Mutational Refinement of a Nanobody Against an Acidithrix DUF5318 Protein

The target was a DUF5318 domain-containing protein from Acidithrix, and the sequence studied may represent one domain of it.

Target sequence: MERQSKIDISGVNERTVDFVLARRALLRAFGRGEVLKTEICDAQPELMRAALNLGKPKSSICPICRDTKLVSVYFAFGPKLPAHGRCLNSESEIDSILSRHIDAKVYEVEVCLNCKWNHLDRLLAPFVFGEESA

The binder was a nanobody, numbered here sequentially along its chain rather than by an antibody convention.

Starting sequence: QVQLVESGGGLVQPGGSLRLSCAASRSLLRFFYAGWYRQAPGKERESVASHYVDGSTNYADSVKGRFTISRDNAKNTVYLQMNSLKPEDTAVYYCTTRGLMGESLSWGQGTQVTVSS

Here is the predicted structure of the unmutated complex.
Amino acid sequence: MERQSKIDISGVNERTVDFVLARRALLRAFGRGEVLKTEICDAQPELMRAALNLGKPKSSICPICRDTKLVSVYFAFGPKLPAHGRCLNSESEIDSILSRHIDAKVYEVEVCLNCKWNHLDRLLAPFVFGEESA
Amino acid sequence: QVQLVESGGGLVQPGGSLRLSCAASRSLLRFFYAGWYRQAPGKERESVASHYVDGSTNYADSVKGRFTISRDNAKNTVYLQMNSLKPEDTAVYYCTTRGLMGESLSWGQGTQVTVSS
């Protein structure tokens, strides 16, 4: 059950989708030996650089290493944004993107700086009352 | 780096159907975007269908109602069901993904679709 929209990143109304069920399913598959560590601890160099330089500490611990706290990294994608995505470094920048780019999506990704575990935590998109399709 | 392998192309009569497959070397949950593009001879590559990680989809106007993009996470595969095919759908079809930080769109090698009497 994905949570319905609600919000509170910086006072901007936005639609939020979380991926807790997908994360749990992947970790169960890893525990059963159905997925290799190399398949899930596969953060690419650009993501690792973003996590190192712009990562925001989380209270939760890496589910693979079990000793290292995770960091969050935020990316924006949209038709009027760079094709490789734009890494964001503050709540005000997230708000700015969502306010200026009605068709943008911001992805919150957790990353382990130790073992390169990474997973999508949330997707944030602009909430536009009355609009049904973009 | 993700490897993408397209299959399912071929020669088909107008009005016919094909299903394209794109097998990915990494979990589909690693892609914020997966999609299909096509390129007809002498034309620029164009977007056909897009599938985002939140389940939302977009289609080119020329294929709406005829094409359906979907995915199968257990098989790490993205599909394009193409119905009511027309000669103007003739093109090489490419699967593509976008990873985190927007590393360049990753592309497969393409699969030829030819719609002809």

The site on the target included strand residues such as Phe75, Phe77, Lys105, Tyr107, Val109 and Leu120, helical residues such as Leu26, Ile40, Glu46 and Leu47, and the loop residues Asp42, Gln44 and His84. All structures, and all judgments of whether binding rose, fell or held, were computed rather than measured. Each step mutated the best design so far, termed the template, beginning with the starting nanobody, which had no reliably modelled binding pose.

In the first step, F31L/L100P/E103R in the binder was expected to leave affinity for the target about the same. The mutations shrank an aromatic side chain in CDR1, and both constrained the backbone and reversed a charge in CDR3. The pose remained uncertain, and the template was kept.

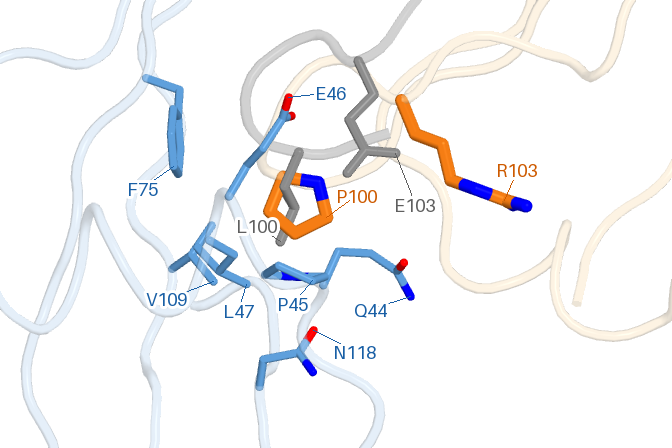
L100P and E103R with target Glu46, Leu47, Phe75 and Val109; in the close-ups, old side chains are gray, new ones orange and target residues blue. Only one of the repeated predictions is pictured each time, with dashes for its possible hydrogen bonds; the text follows the consensus of the predictions, so the two can differ.

Predicted engagement of the target by the Y52R/V53I/G102S variant waned. CDR2 exchanged an aromatic ring for a positive charge and gained a slightly larger aliphatic residue, while CDR3 acquired a hydroxyl. Without a dependable pose, the decline could not be traced to any of these, and all were discarded.

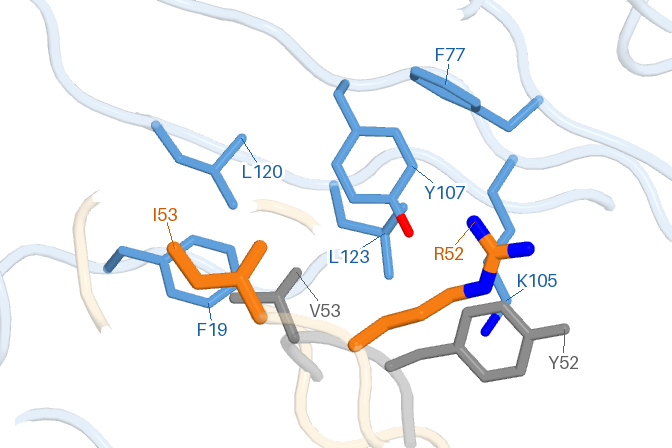
V53I and Y52R with target Phe77, Lys105, Tyr107 and Leu120.

Compared with the template, the binder carrying S56R showed a predicted loss of affinity. A long, cationic side chain appeared to suit this CDR2 position less well than a small polar one, although no trustworthy contacts were available to show why. Serine was retained.

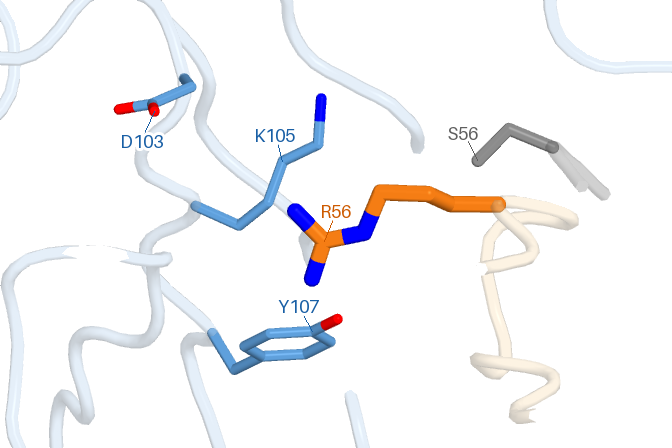
S56R with target Asp103, Lys105 and Tyr107.

The E103A variant was predicted to keep roughly the affinity of the template. Removing this negative charge from CDR3 did not settle the binder on the target, and the mutation was not adopted.

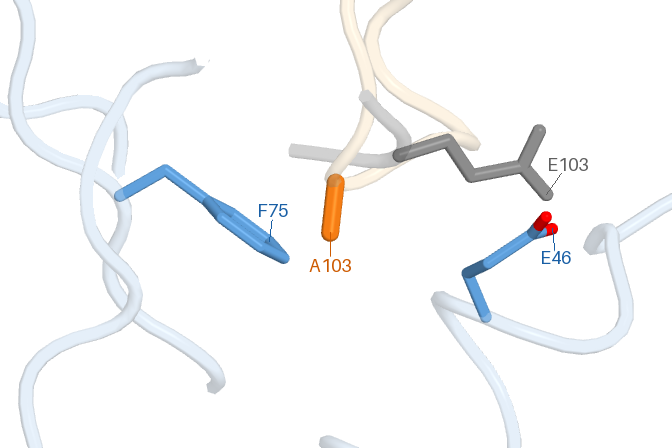
E103A with target Glu46 and Phe75, the old binder laid onto the new pose.

V53I/S56N/L100V was expected to leave affinity essentially intact. These fairly conservative substitutions preserved the hydrophobic or polar character of their positions in CDR2 and CDR3. The complex was still poorly defined, and the template stood.

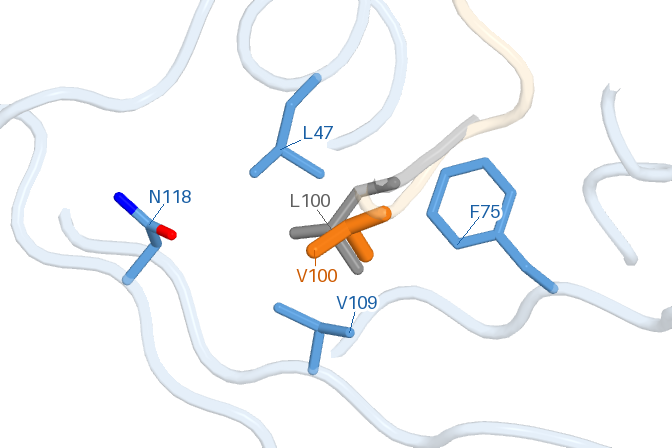
L100V with target Leu47, Phe75, Val109 and Asn118.

Modelled engagement by the R30Q/Y52W/M101F variant weakened. It neutralized a charge in CDR1 and placed bulkier rings in CDR2 and CDR3. No credible interface emerged to account for the loss, and the set was dropped.

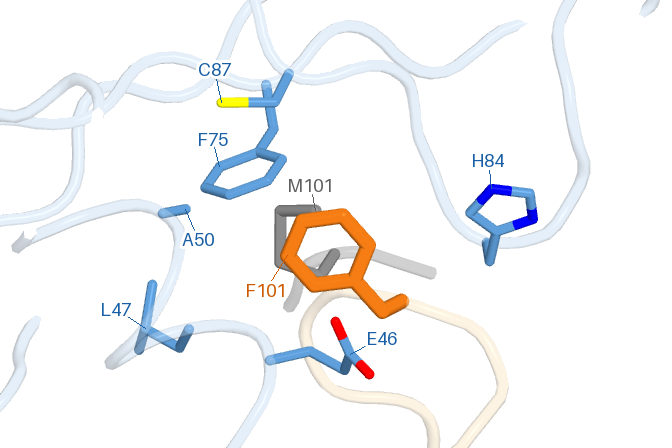
M101F with target Glu46, Leu47, Phe75 and His84.

Relative to the template, the binder carrying L29V showed little change in predicted affinity. Shortening this hydrophobic CDR1 side chain left the binding mode unresolved, so leucine remained.

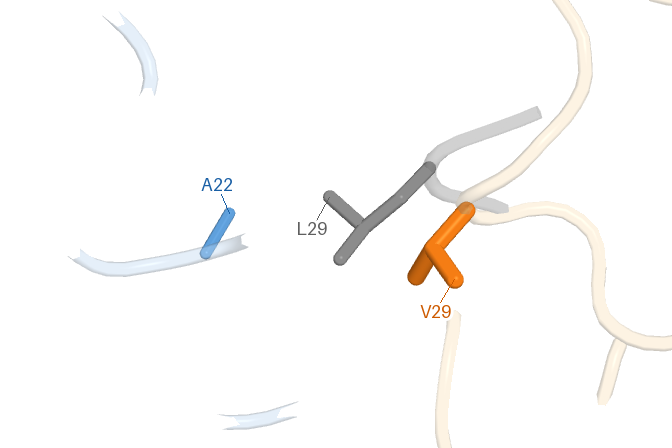
L29V with target Ala22.

The R30G/Y52F/G102R variant was predicted to lose affinity. It removed an arginine from CDR1, introduced one in CDR3 and deleted a hydroxyl from CDR2. Like the other variants altering the binder's Arg30 or Tyr52 up to this point, it fared poorly and was rejected, but neither position had been changed alone and the pose was too uncertain to assign a cause.

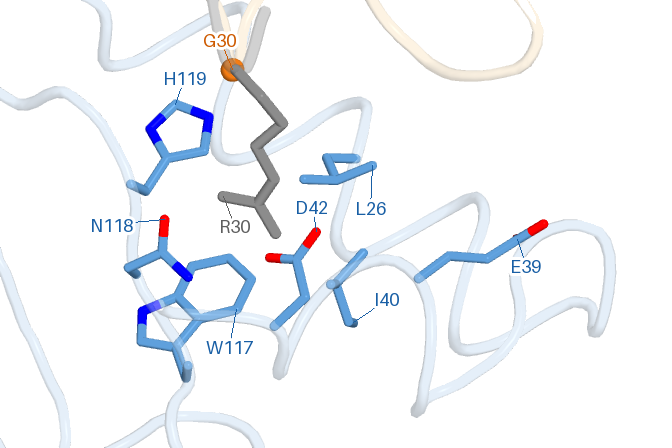
R30G with target Leu26, Ile40, Asp42 and Asn118.

R26Q was expected to lower affinity for the target. Glutamine can still form hydrogen bonds but lacks the charge and reach of arginine, so one of those properties may have mattered in CDR1. No firm contacts supported this inference, and Arg26 stayed in the binder.

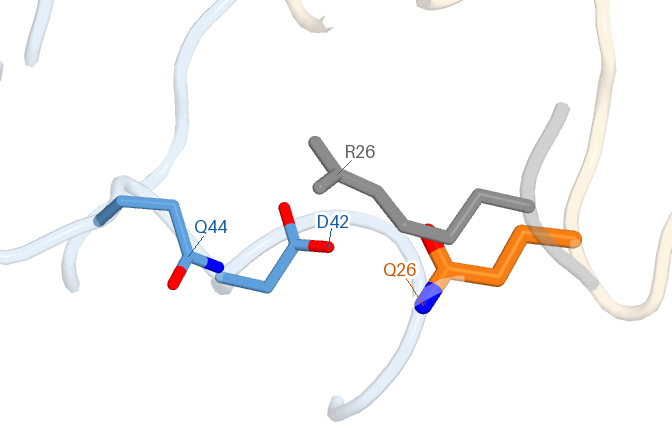
R26Q with target Asp42 and Gln44.

Predicted engagement by the G102V variant intensified. The binder now adopted a well-defined pose, in which its new CDR3 valine packed against the target's Gln44. Glycine has no side chain and allows a loop many conformations, so valine may have helped both by supplying a contact surface and by restraining CDR3. This variant became the template.

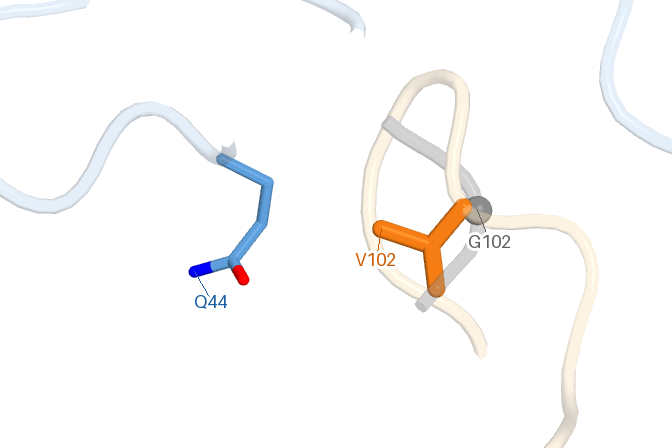
G102V with target Gln44, the old binder laid onto the new pose.

Against the new template, the binder carrying R30K/L100F showed a predicted gain in affinity. In CDR1, Arg30 had formed a salt bridge with the target's Asp42 and hydrogen bonds to the backbone of Ile40 and Asn118. Lysine preserved these and the packing on Ile40, while giving up packing on Leu26 and Asn118 and a further hydrogen bond to the latter. In CDR3, Leu100 had rested on the target's Leu47, Phe75 and Val109, whereas phenylalanine met Phe75, Val109 and Leu120.

Elsewhere, the binder's Leu29 gained contact with target Phe19, while its Ser56 and Met101 lost contacts with target Lys105 and Leu47, respectively. A broad aromatic ring plausibly suited the hydrophobic face of the strands, but the two mutations were not tested separately. Both were carried forward.

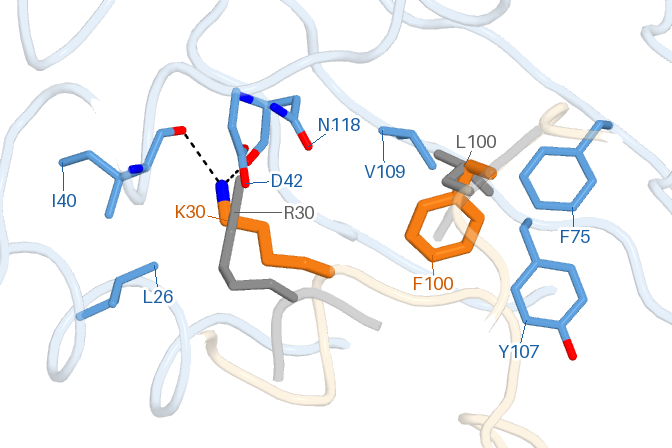
R30K and L100F with target Ile40, Asp42, Phe75, Val109 and Asn118.

The G99K variant was predicted to lose affinity. Where the CDR3 glycine had made no stable contact, lysine formed a salt bridge with the target's Asp42 and packed on Gln44. The binder's Phe100 also gained target Phe77, and its Met101 made a backbone hydrogen bond with target His84. However, binder residues Phe32, Tyr52 and Phe100 lost their packing on target Phe75, Phe77 and Leu120, respectively. In this template, the disturbed hydrophobic packing may have cost more than the new contacts returned, and the mutation was set aside.

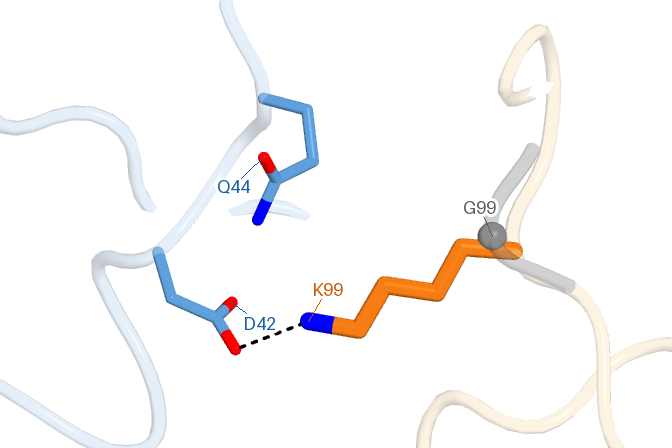
G99K with target Asp42 and Gln44.

V53I/M101T/V102A was expected to raise affinity greatly. In CDR2, Ile53 packed on the target's Tyr107 and Leu120, as valine had. In CDR3, Met101 had lain against target Phe75, Gly85 and Cys87, whereas the shorter threonine contacted Gln44 and Leu47. Ala102 only grazed the target's Glu46, where valine had packed on both Gln44 and Glu46.

The pose shifted as well. The binder's Phe32 reached target Val109, and its Tyr33 packed on target Phe77 and hydrogen-bonded to the backbone of Ala83. Its Arg26 and Leu29 lost contact with target Glu39 and Phe19, and its Lys30 lost the backbone hydrogen bond to target Ile40. The smaller CDR3 side chains may have let the nanobody seat more favorably, although no single mutation could be credited. All three entered the template.

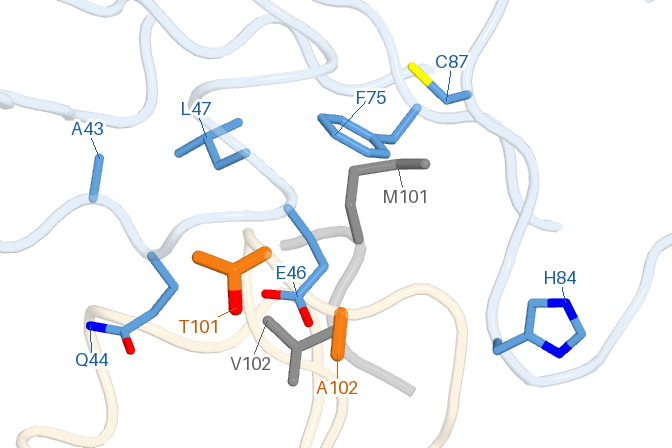
M101T and V102A with target Gln44, Glu46, Leu47, Phe75 and Cys87.

Computed engagement by the F31I/G99K/E103R variant strengthened. Position 31 in CDR1 made no lasting target contact with either side chain. Lys99, replacing a glycine without stable contacts, again paired with the target's Asp42 and packed on Gln44. The binder's Glu103 had only brushed target His84, but arginine packed against it, hydrogen-bonded to it and formed a salt bridge with Glu46.

With another shift in pose, binder Arg26 and Ser27 engaged target Glu39 and binder Leu29 met target Leu26. Arg26 lost a salt bridge to the target's Asp42, and binder Phe32 left target Phe75 and Val109. Charge complementarity was a plausible source of the gain, yet G99K alone had been unfavorable and E103R had been part of a neutral set. Their value therefore seemed to depend on the surrounding sequence and pose. The variant became the template.

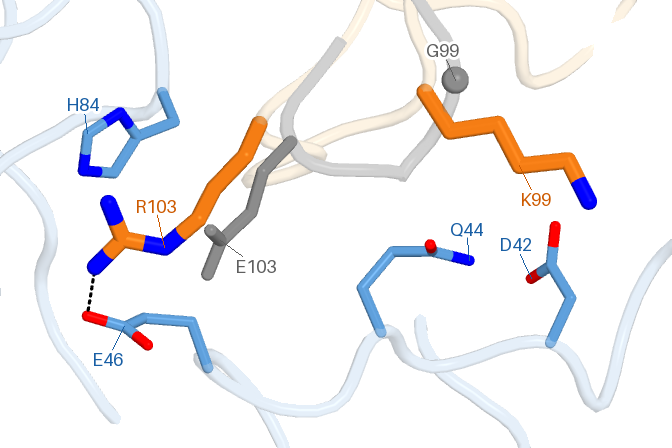
E103R and G99K with target Asp42, Gln44, Glu46 and His84, the old binder laid onto the new pose.

In comparison to this template, the binder carrying L29I showed no appreciable change in predicted affinity. Isoleucine packed on the target's Leu26 as leucine had, while the binder's Arg103 came near the like-charged Arg49 of the target. Together with L29V, the result suggested that this CDR1 position tolerated different branched aliphatic residues. The template was unchanged.

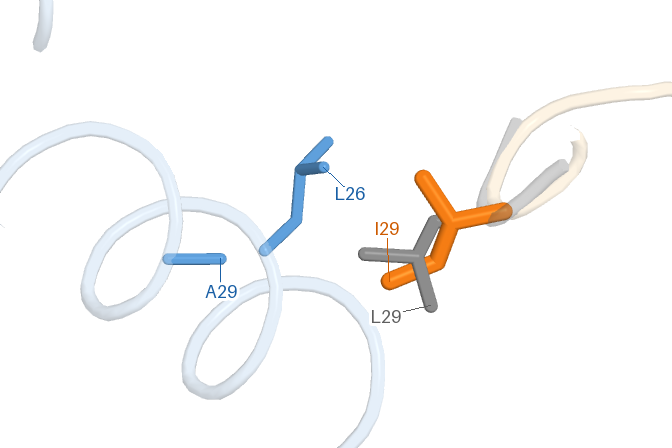
L29I with target Leu26 and Ala29.

The L29F/I53D/D54G variant was predicted to lose affinity. Phe29 maintained contact with the target's Leu26. In CDR2, Asp53 still touched target Leu120, but replaced the packing of isoleucine on Tyr107 with a backbone hydrogen bond. Asp54 had formed a salt bridge with the target's Lys105 and packed on Leu123, whereas glycine made only glancing contacts. Binder Phe32 gained target Leu120, but Ser27 and Lys30 in CDR1 lost hydrogen bonds to target Glu39 and Ile40, and Lys30 no longer packed on Asn118. Placing a carboxylate against a hydrophobic surface and removing an ion pair were both likely costs, though neither was isolated. The variant was rejected.

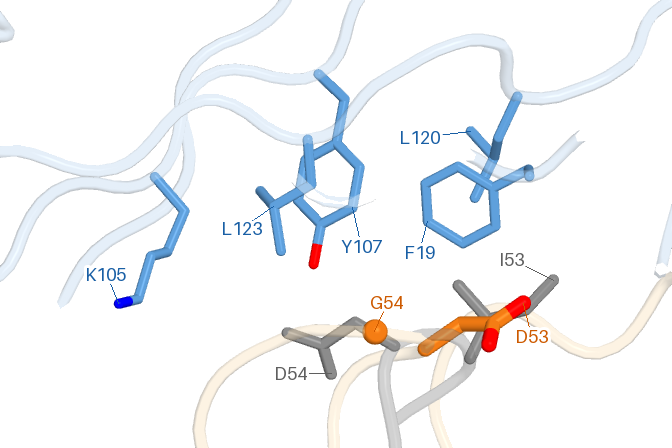
D54G and I53D with target Phe19, Lys105, Tyr107, Leu120 and Leu123.

The best design overall thus carried R30K/F31I/V53I/G99K/L100F/M101T/G102A/E103R. It had a confidently modelled interface and was predicted to bind far better than the starting nanobody.

Final sequence: QVQLVESGGGLVQPGGSLRLSCAASRSLLKIFYAGWYRQAPGKERESVASHYIDGSTNYADSVKGRFTISRDNAKNTVYLQMNSLKPEDTAVYYCTTRKFTARSLSWGQGTQVTVSS

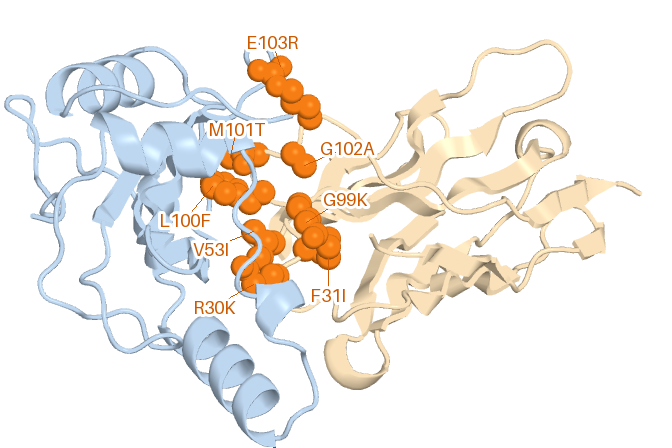
The whole final complex, with the target in pale blue, the binder in pale orange and side chains differing from the start as orange spheres.

Taken together, the predictions favored a hydrophobic core flanked by complementary charges. At its center, an aromatic residue at binder position 100 covered the target's Leu47, Phe75, Phe77, Tyr107, Val109 and Leu120, supported by the binder's Phe32 and an aliphatic residue at 53. Positive side chains at binder positions 30 and 99 met target Asp42, and one at 103 met Glu46, with the lysine at 30 also bonding to the backbone of Ile40 and Asn118. The target's Lys105 was matched by an acid at binder position 54 and a small hydrogen-bonding residue at 56. Compact side chains were favored at 101 and 102, beside target Leu47 and Gln44.

The predictions argued against glycine at binder position 102, glutamine in place of Arg26 and arginine at 56, and, less directly, against an acid at 53 or removal of the acid at 54. They favored a new salt bridge, such as that of the binder's Lys99, only in a suitable context, since the same ion pair accompanied a predicted loss in one template and a predicted gain in another.